User: The target is a PqqD family peptide modification chaperone from Salinibacter, and the binder is an antibody Fv. How does the starting design sit on it?

Target: MDQIPKDTPLIAASSAISTDLEGEAVILDTDASEYYGLNEVGTRIWTLLEEPRTFEELVSALLEEYDVDRDQCEEDVSKLLRQMMEKDLLNVRPNAPKSDK

Starting design: VH: QVQLLESGGKLVKPGGSLRLSCAASGFTGDQPREIWIRQAPGKGLEWISYINVAKGTIIYADSLMGRFTISRDNAKNSLYLQMNSLRTEDTAVYYCARTARNGSAIYNLRAGIEHWGQGTLVTVSS VL: DIVMTQSPLSLPVTPGEPASISCRSSQSVLLMGGLYLVEWYLQKPGQSPQLLIYLASRRFSGVPDRFSGSGSGTDFTLKISRVEAEDAGVYYCMQGLQPPYTFGGGTKVEIK

Computed backbone of the complex, before any changes:
């Protein structure tokens, strides 16, 4: 997948369950019986994706939490999201009505 | 090319204090879990403490009874173990160690203490 | 605390013969989905420990395929299919699920 859907919210797949191991997430994809580890940044993105998030929402959250250039952050987030989608760890959600404000 | 090097082990008298150092080199990126483990002469391995650098979490084994403190100098990439009120039963080789580390945000799951220093001997004797 | 109990304490082995080391935990060390946080280490004479097996059954990089780990629940086994002289040393299991992380008492493998 050469490009992620930037205008459509993404969410963690319901088939992927996770637990904490010393502050980092461990994911079991129950459909594929595959196990993945996440580093600190990957764990943060996974946690944000417990609710539907667009690409910009993810980048904005990380820029507030980490000292990183926007261009570098966008590149890193795009790479990680492609990896997660290739592993079937994400679902695409239709645009849901946003709460007022 | 990755290395952990302990230093500071020597002979001290009971009741004394000693600070051990562990210098890390050849590692790139995050260093979230650093560990002290000791081994008394002719005995097995005993986990002492760890620090999760990213979270700031520090955990000690109950057997330390609050006598040991770990700390870290991020600029020097160094881990320290301050040992106070030393007893003869603290005589051991002290290892610093690190868990498996991947540079990728997502990776096939790994675990385990992948890197160990060579150890530094602390002898507590009158 | 989770107690890790190893047997035997000493294991003399003729070169080329198999060896088997048992480790029993006092309670479950399950992380999730059939994965157990049990590790095996070898300490050769005069050396620091080295990781052999993690997650109960996965070989660490560079470990010869004559080493294998297995087990579930509270019972775990390290096997060496054909022992070589370089395999002499003390083997430790460890649980990494919850602090305090605890090692077994060790099994000394001696080459006869």

Advisor: The structures and binding effects here are predictions, not measurements, and may be mistaken. HC and LC mark the binder's heavy and light chains, each numbered sequentially rather than by an antibody scheme.

CDR-H3 runs along a target strand, with HC Ala105, Tyr107 and Leu109 making backbone hydrogen bonds to target Asn39, Gly37 and Tyr35, respectively. HC Ile106 lodges between that strand and a helix. From CDR-L1, LC Leu31 and Met32 cover a largely nonpolar patch around target Val26. HC Arg33 forms salt bridges with target Glu22 and Glu24, and LC Tyr101 hydrogen-bonds to the same Glu22.

User: What does HC Ala111→Arg do? This CDR-H3 alanine has no lasting contact with the target.

Advisor: The candidate comes out ahead in the prediction and becomes the incumbent, the design on which further replacements are made. The arginine lies against target Leu21 and forms a salt bridge with Glu22. It probably suits the spot because its hydrocarbon stem can cover the leucine while its charged tip reaches the acid.

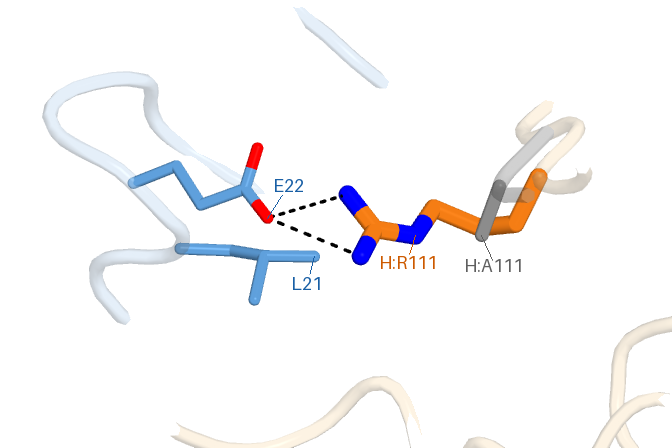
HC Ala111→Arg beside target Leu21 and Glu22, with the old side chain gray, the new one orange and target residues blue. In every panel, a dashed line is a polar contact in that particular model; the text goes by what most predictions agree on, which may be fewer bonds.

User: And HC Leu109→Phe? The leucine, also in CDR-H3, rests against target Val26, Tyr35 and Tyr36.

Advisor: Predicted affinity is higher, so this replacement is carried forward too. The ring keeps those contacts and the backbone bond, and adds target Leu21 and Gly37. A broader nonpolar side chain seems to fill this surface better, enough to outweigh a lost salt bridge between HC Arg101 and target Glu24.

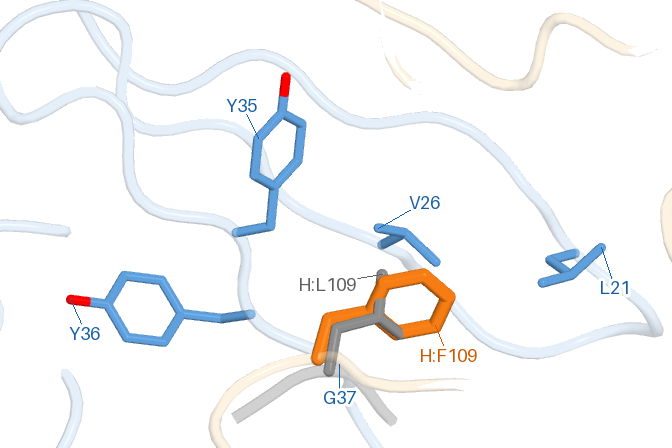
HC Leu109→Phe among target Leu21, Val26, Tyr35, Tyr36 and Gly37.

User: LC Leu37 in CDR-L1 touches target Leu21. How does LC Leu37→Tyr fare?

Advisor: It gives a poorer predicted binder, and the leucine stays. Tyrosine still meets target Leu21 but finds no new partner, while LC Leu31 loses touch with target Val26. The larger ring may nudge the loop out of its fit.

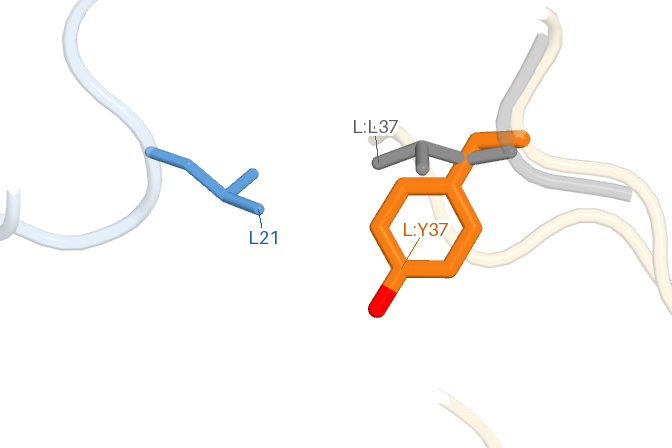
LC Leu37→Tyr next to target Leu21.

User: What about HC Tyr107→Asn? The tyrosine lies over target Gly37 and Leu38, besides making its backbone bond.

Advisor: This replacement is predicted to be harmful and is dropped. Asparagine preserves the hydrogen bond to target Gly37 but gives up the packing. Glycine leaves room for a flat ring to lie close against the strand, and a short amide probably cannot cover that space.

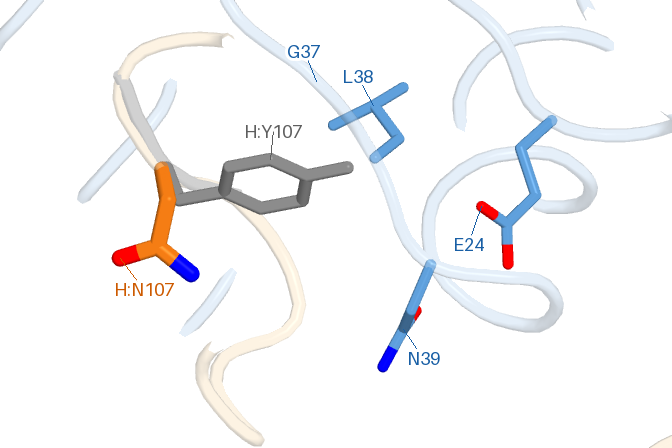
HC Tyr107→Asn with target Glu24, Gly37, Leu38 and Asn39.

User: HC Ile106 contacts target Tyr36 and Leu38 on the strand, and Leu80, Gln83 and Lys87 on the helix. What happens with HC Ile106→Leu?

Advisor: It is predicted to be harmless but brings no gain, so the incumbent keeps isoleucine. Leucine holds on to target Tyr36, Leu38 and Gln83, and trades Leu80 and Lys87 for Met84 and Leu89. An equally large nonpolar side chain apparently fills the pocket about as well.

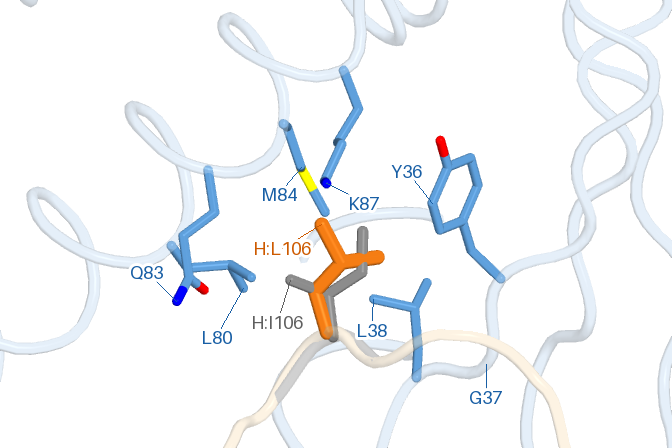
HC Ile106→Leu amid target Tyr36, Leu38, Leu80, Gln83, Met84 and Lys87.

User: And HC Ile106→Thr, in that same pocket between strand and helix?

Advisor: Predicted affinity is far lower, and the candidate is set aside. Threonine retains only target Leu38 and Lys87. It likely underfills the pocket while putting a hydroxyl in greasy surroundings. The salt bridge from HC Arg101 to target Glu24 returns without making up the loss.

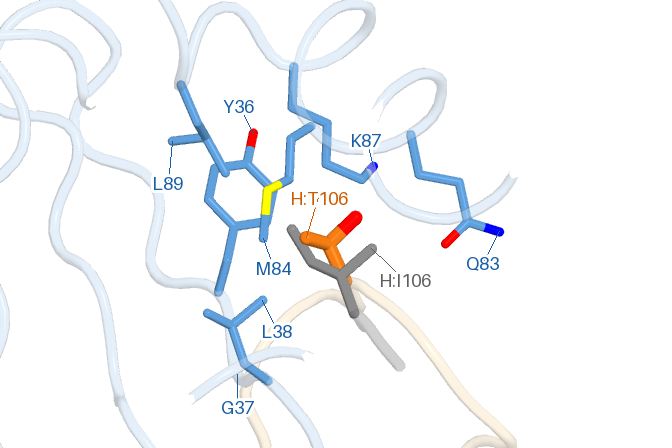
HC Ile106→Thr with target Tyr36, Leu38, Gln83, Met84, Lys87 and Leu89.

User: In CDR-H2, HC Asn52 only grazes target Glu24. Does HC Asn52→Ser matter?

Advisor: The candidate comes out level in the prediction, and the incumbent stands. Serine has no persistent target contact, while HC Arg33 settles against target Glu22. The asparagine's glancing contact was probably worth little.

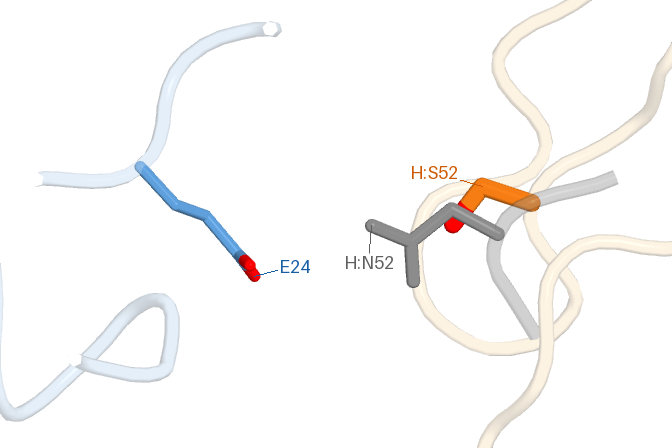
HC Asn52→Ser near target Glu24.

User: What of HC Asn108→Phe? This CDR-H3 asparagine just brushes target Tyr35 and Tyr36.

Advisor: Predicted affinity is about the same, so asparagine remains. The ring does come to rest against target Glu34 and Tyr36, and the contacts do not explain why that brings no benefit.

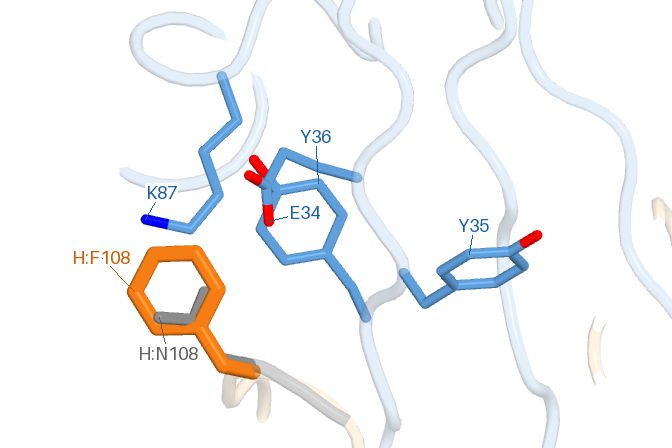
HC Asn108→Phe alongside target Glu34, Tyr35, Tyr36 and Lys87.

User: Back where the isoleucine spans from target Tyr36 and Leu38 to the helix, how does HC Ile106→Val do?

Advisor: This candidate is less likely to bind, by the model, and is not kept. Valine touches target Leu38, Gln83, Met84 and Lys87 but misses Tyr36 and Leu80. Leucine also gives up Leu80 at no net cost, so size and reach to Tyr36 look more important. Threonine, similar in size to valine, fares worse still, which suggests that polarity adds its own penalty.

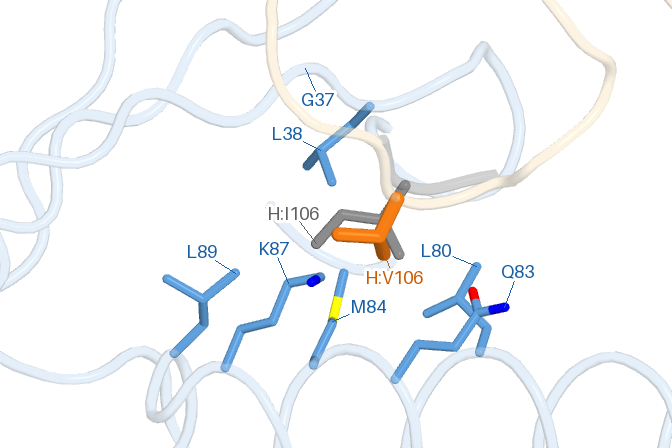
HC Ile106→Val among target Leu38, Leu80, Gln83, Met84 and Lys87.

User: HC Lys55 in CDR-H2 leans on target Glu40. What follows from reversing the charge with HC Lys55→Asp?

Advisor: The replacement is predicted to be harmless, though it is not adopted. Aspartate makes no steady contact with the target. It may stay far enough from the glutamate to escape repulsion, and the lysine's contact seems dispensable.

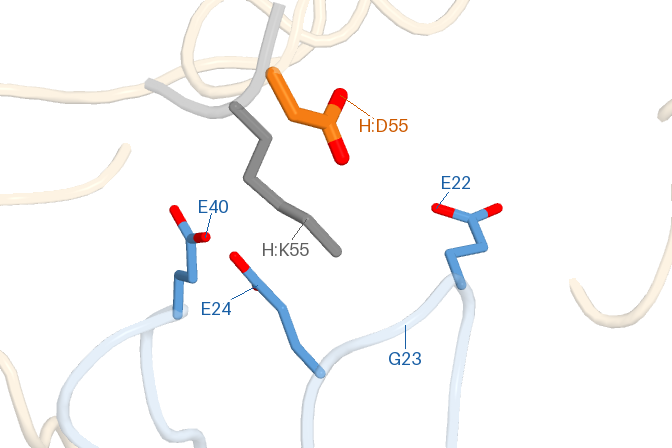
HC Lys55→Asp with target Glu22, Gly23, Glu24 and Glu40.

User: How about LC Met32→Ile? In the incumbent, this CDR-L1 methionine touches target Ile17, Ser18, Thr19, Val26, Leu28 and Tyr35.

Advisor: The result is a better predicted binder and the new incumbent, with LC Ile32 joining HC Arg111 and Phe109. Isoleucine covers the same patch except for target Val26, and the loop's backbone hydrogen bond to target Tyr35 moves from LC Gly33 to LC Gly34. A stiffer, branched side chain may lose less freedom on binding or seat the loop better, though the contacts alone do not settle it.

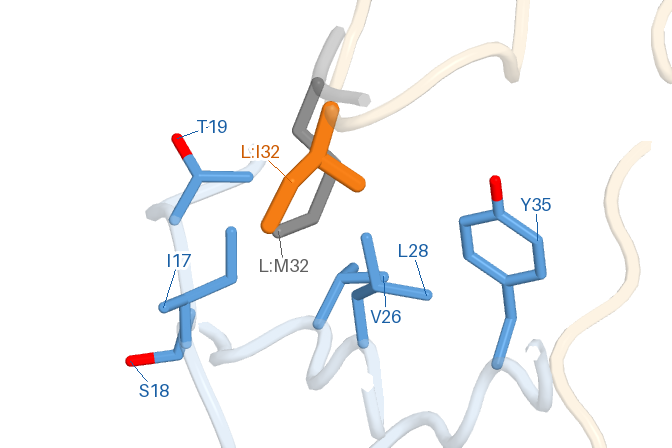
LC Met32→Ile against target Ile17, Ser18, Thr19, Val26, Leu28 and Tyr35.

User: HC Tyr50 in CDR-H2 sits against target Glu22. What is the effect of HC Tyr50→Ser?

Advisor: The candidate is about as likely to bind, by the model, and tyrosine stays. Serine loses the contact, but HC Arg33 closes in on target Glu22 and may compensate for the missing ring.

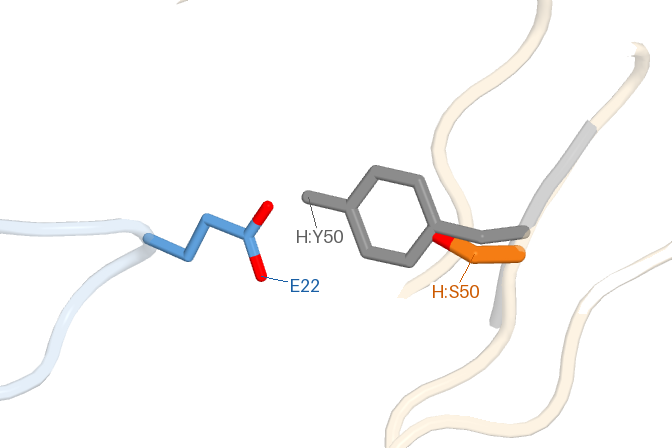
HC Tyr50→Ser near target Glu22.

User: And HC Phe109→Glu? The ring covers target Leu21, Val26, Tyr35, Tyr36 and Gly37, with a backbone bond to Tyr35.

Advisor: That candidate falls far behind in the prediction, so phenylalanine is retained. Glutamate merely skims target Tyr35, and the backbone bond is gone. LC Ile32 and Gly34 also lose their hold on that tyrosine, and HC Lys55 loses a hydrogen bond to the backbone of target Gly23. New polar links from HC Arg101 and Tyr107 to target Glu24 do not rescue it. Burying a charge on this nonpolar surface is probably too costly, consistent with leucine fitting here and phenylalanine fitting better.

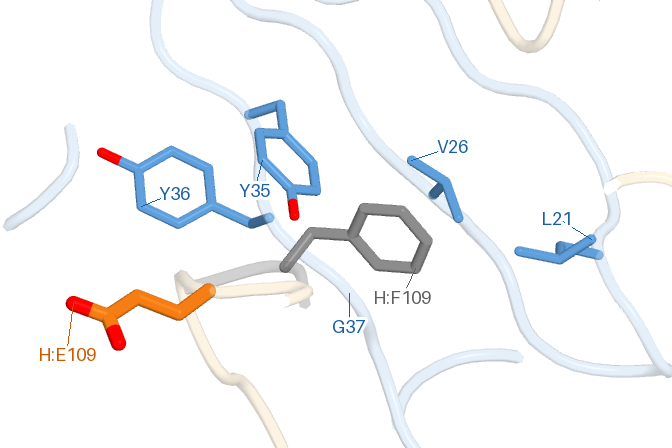
HC Phe109→Glu with target Leu21, Val26, Tyr35, Tyr36 and Gly37.

User: LC Leu97 in CDR-L3 has only faint contact with target Leu21. What does LC Leu97→Arg bring?

Advisor: Predicted affinity hardly moves, leaving the incumbent in place. Arginine stays at the fringe of target Asp20 and Leu21. HC Arg101 regains its salt bridge to target Glu24, while hydrogen bonds from HC Lys55 to target Gly23 and from LC Gly34 to target Tyr35 disappear. These shifts may roughly cancel.

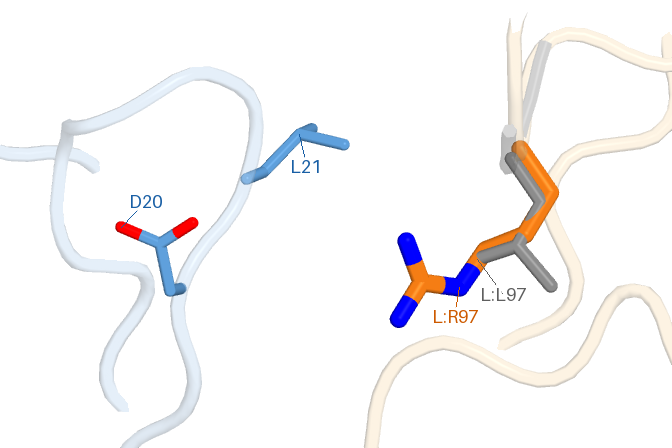
LC Leu97→Arg beside target Asp20 and Leu21.

User: What about HC Ala54→Ser, where the CDR-H2 alanine scarcely reaches target Glu40?

Advisor: It comes out neither ahead nor behind in the prediction, and alanine is kept. Serine's contact is just as marginal, although HC Lys55 now rests on target Glu40. The position seems too peripheral for a hydroxyl to matter.

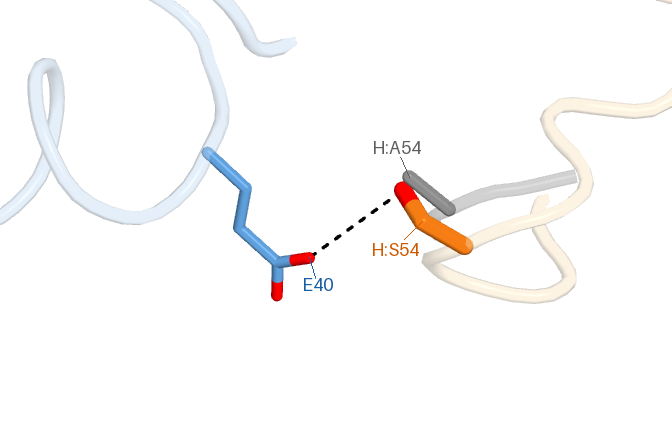
HC Ala54→Ser near target Glu40.

User: LC Leu35 in CDR-L1 lies against target Tyr35. How does LC Leu35→Tyr turn out?

Advisor: It is predicted to be harmful, so the incumbent holds. The new ring touches target Leu28 as well as target Tyr35, which LC Arg58 now also meets. However, LC Ile32 loses target Leu28, LC Leu31 loses target Val26, and HC Lys55 loses its bond to target Gly23. The ring appears to win its contacts by displacing well-placed neighbours.

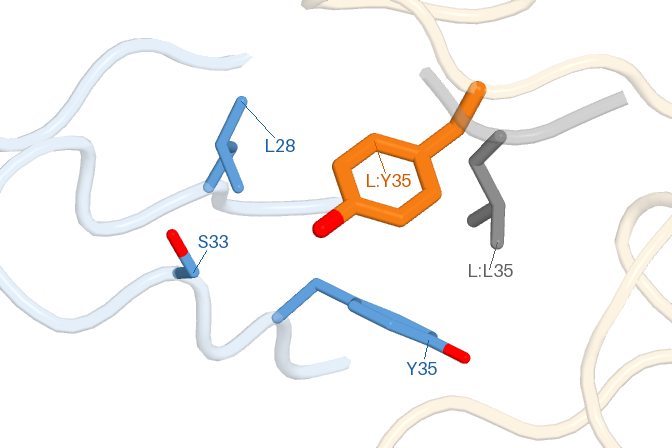
LC Leu35→Tyr with target Leu28, Ser33 and Tyr35.

User: Which design is best overall?

Advisor: The incumbent carrying HC Ala111→Arg, HC Leu109→Phe and LC Met32→Ile. It is a far better predicted binder than the start, and its interface is modelled with confidence.

Final design: VH: QVQLLESGGKLVKPGGSLRLSCAASGFTGDQPREIWIRQAPGKGLEWISYINVAKGTIIYADSLMGRFTISRDNAKNSLYLQMNSLRTEDTAVYYCARTARNGSAIYNFRRGIEHWGQGTLVTVSS VL: DIVMTQSPLSLPVTPGEPASISCRSSQSVLLIGGLYLVEWYLQKPGQSPQLLIYLASRRFSGVPDRFSGSGSGTDFTLKISRVEAEDAGVYYCMQGLQPPYTFGGGTKVEIK

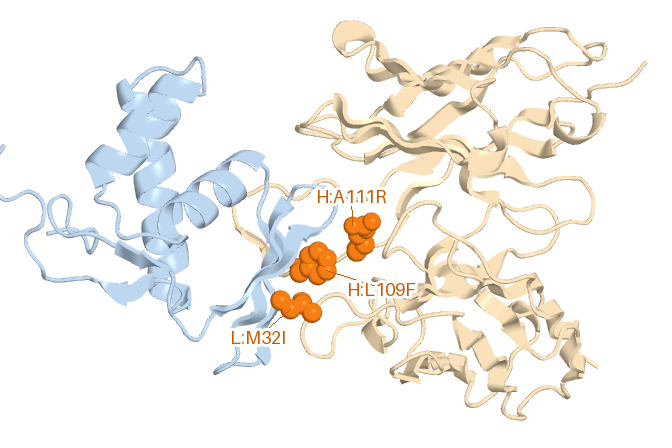
The whole final complex, with the target pale blue, the binder pale orange and side chains that differ from the start as orange spheres.

User: What does this target want from a binder?

Advisor: The predictions favor a CDR-H3 that pairs its backbone with the target from Tyr35 to Asn39 and covers the adjoining surface with sizeable side chains. That means isoleucine or leucine at HC 106, a ring such as tyrosine at HC 107, and phenylalanine over leucine at HC 109. At target Leu21 and Glu22, they favor the long, positive arginine at HC 111, alongside the polar contacts of HC Arg33 and LC Tyr101, which no candidate tests. In CDR-L1, they favor branched aliphatic residues, with isoleucine at LC 32 and leucine at LC 35 and 37.

The replacements in CDR-H2, at HC 108 and at LC 97 make little predicted difference. What the predictions disfavor is a smaller or polar residue at HC 106, loss of the ring at HC 107, a negative charge at HC 109, and bulky tyrosines at LC 35 or 37.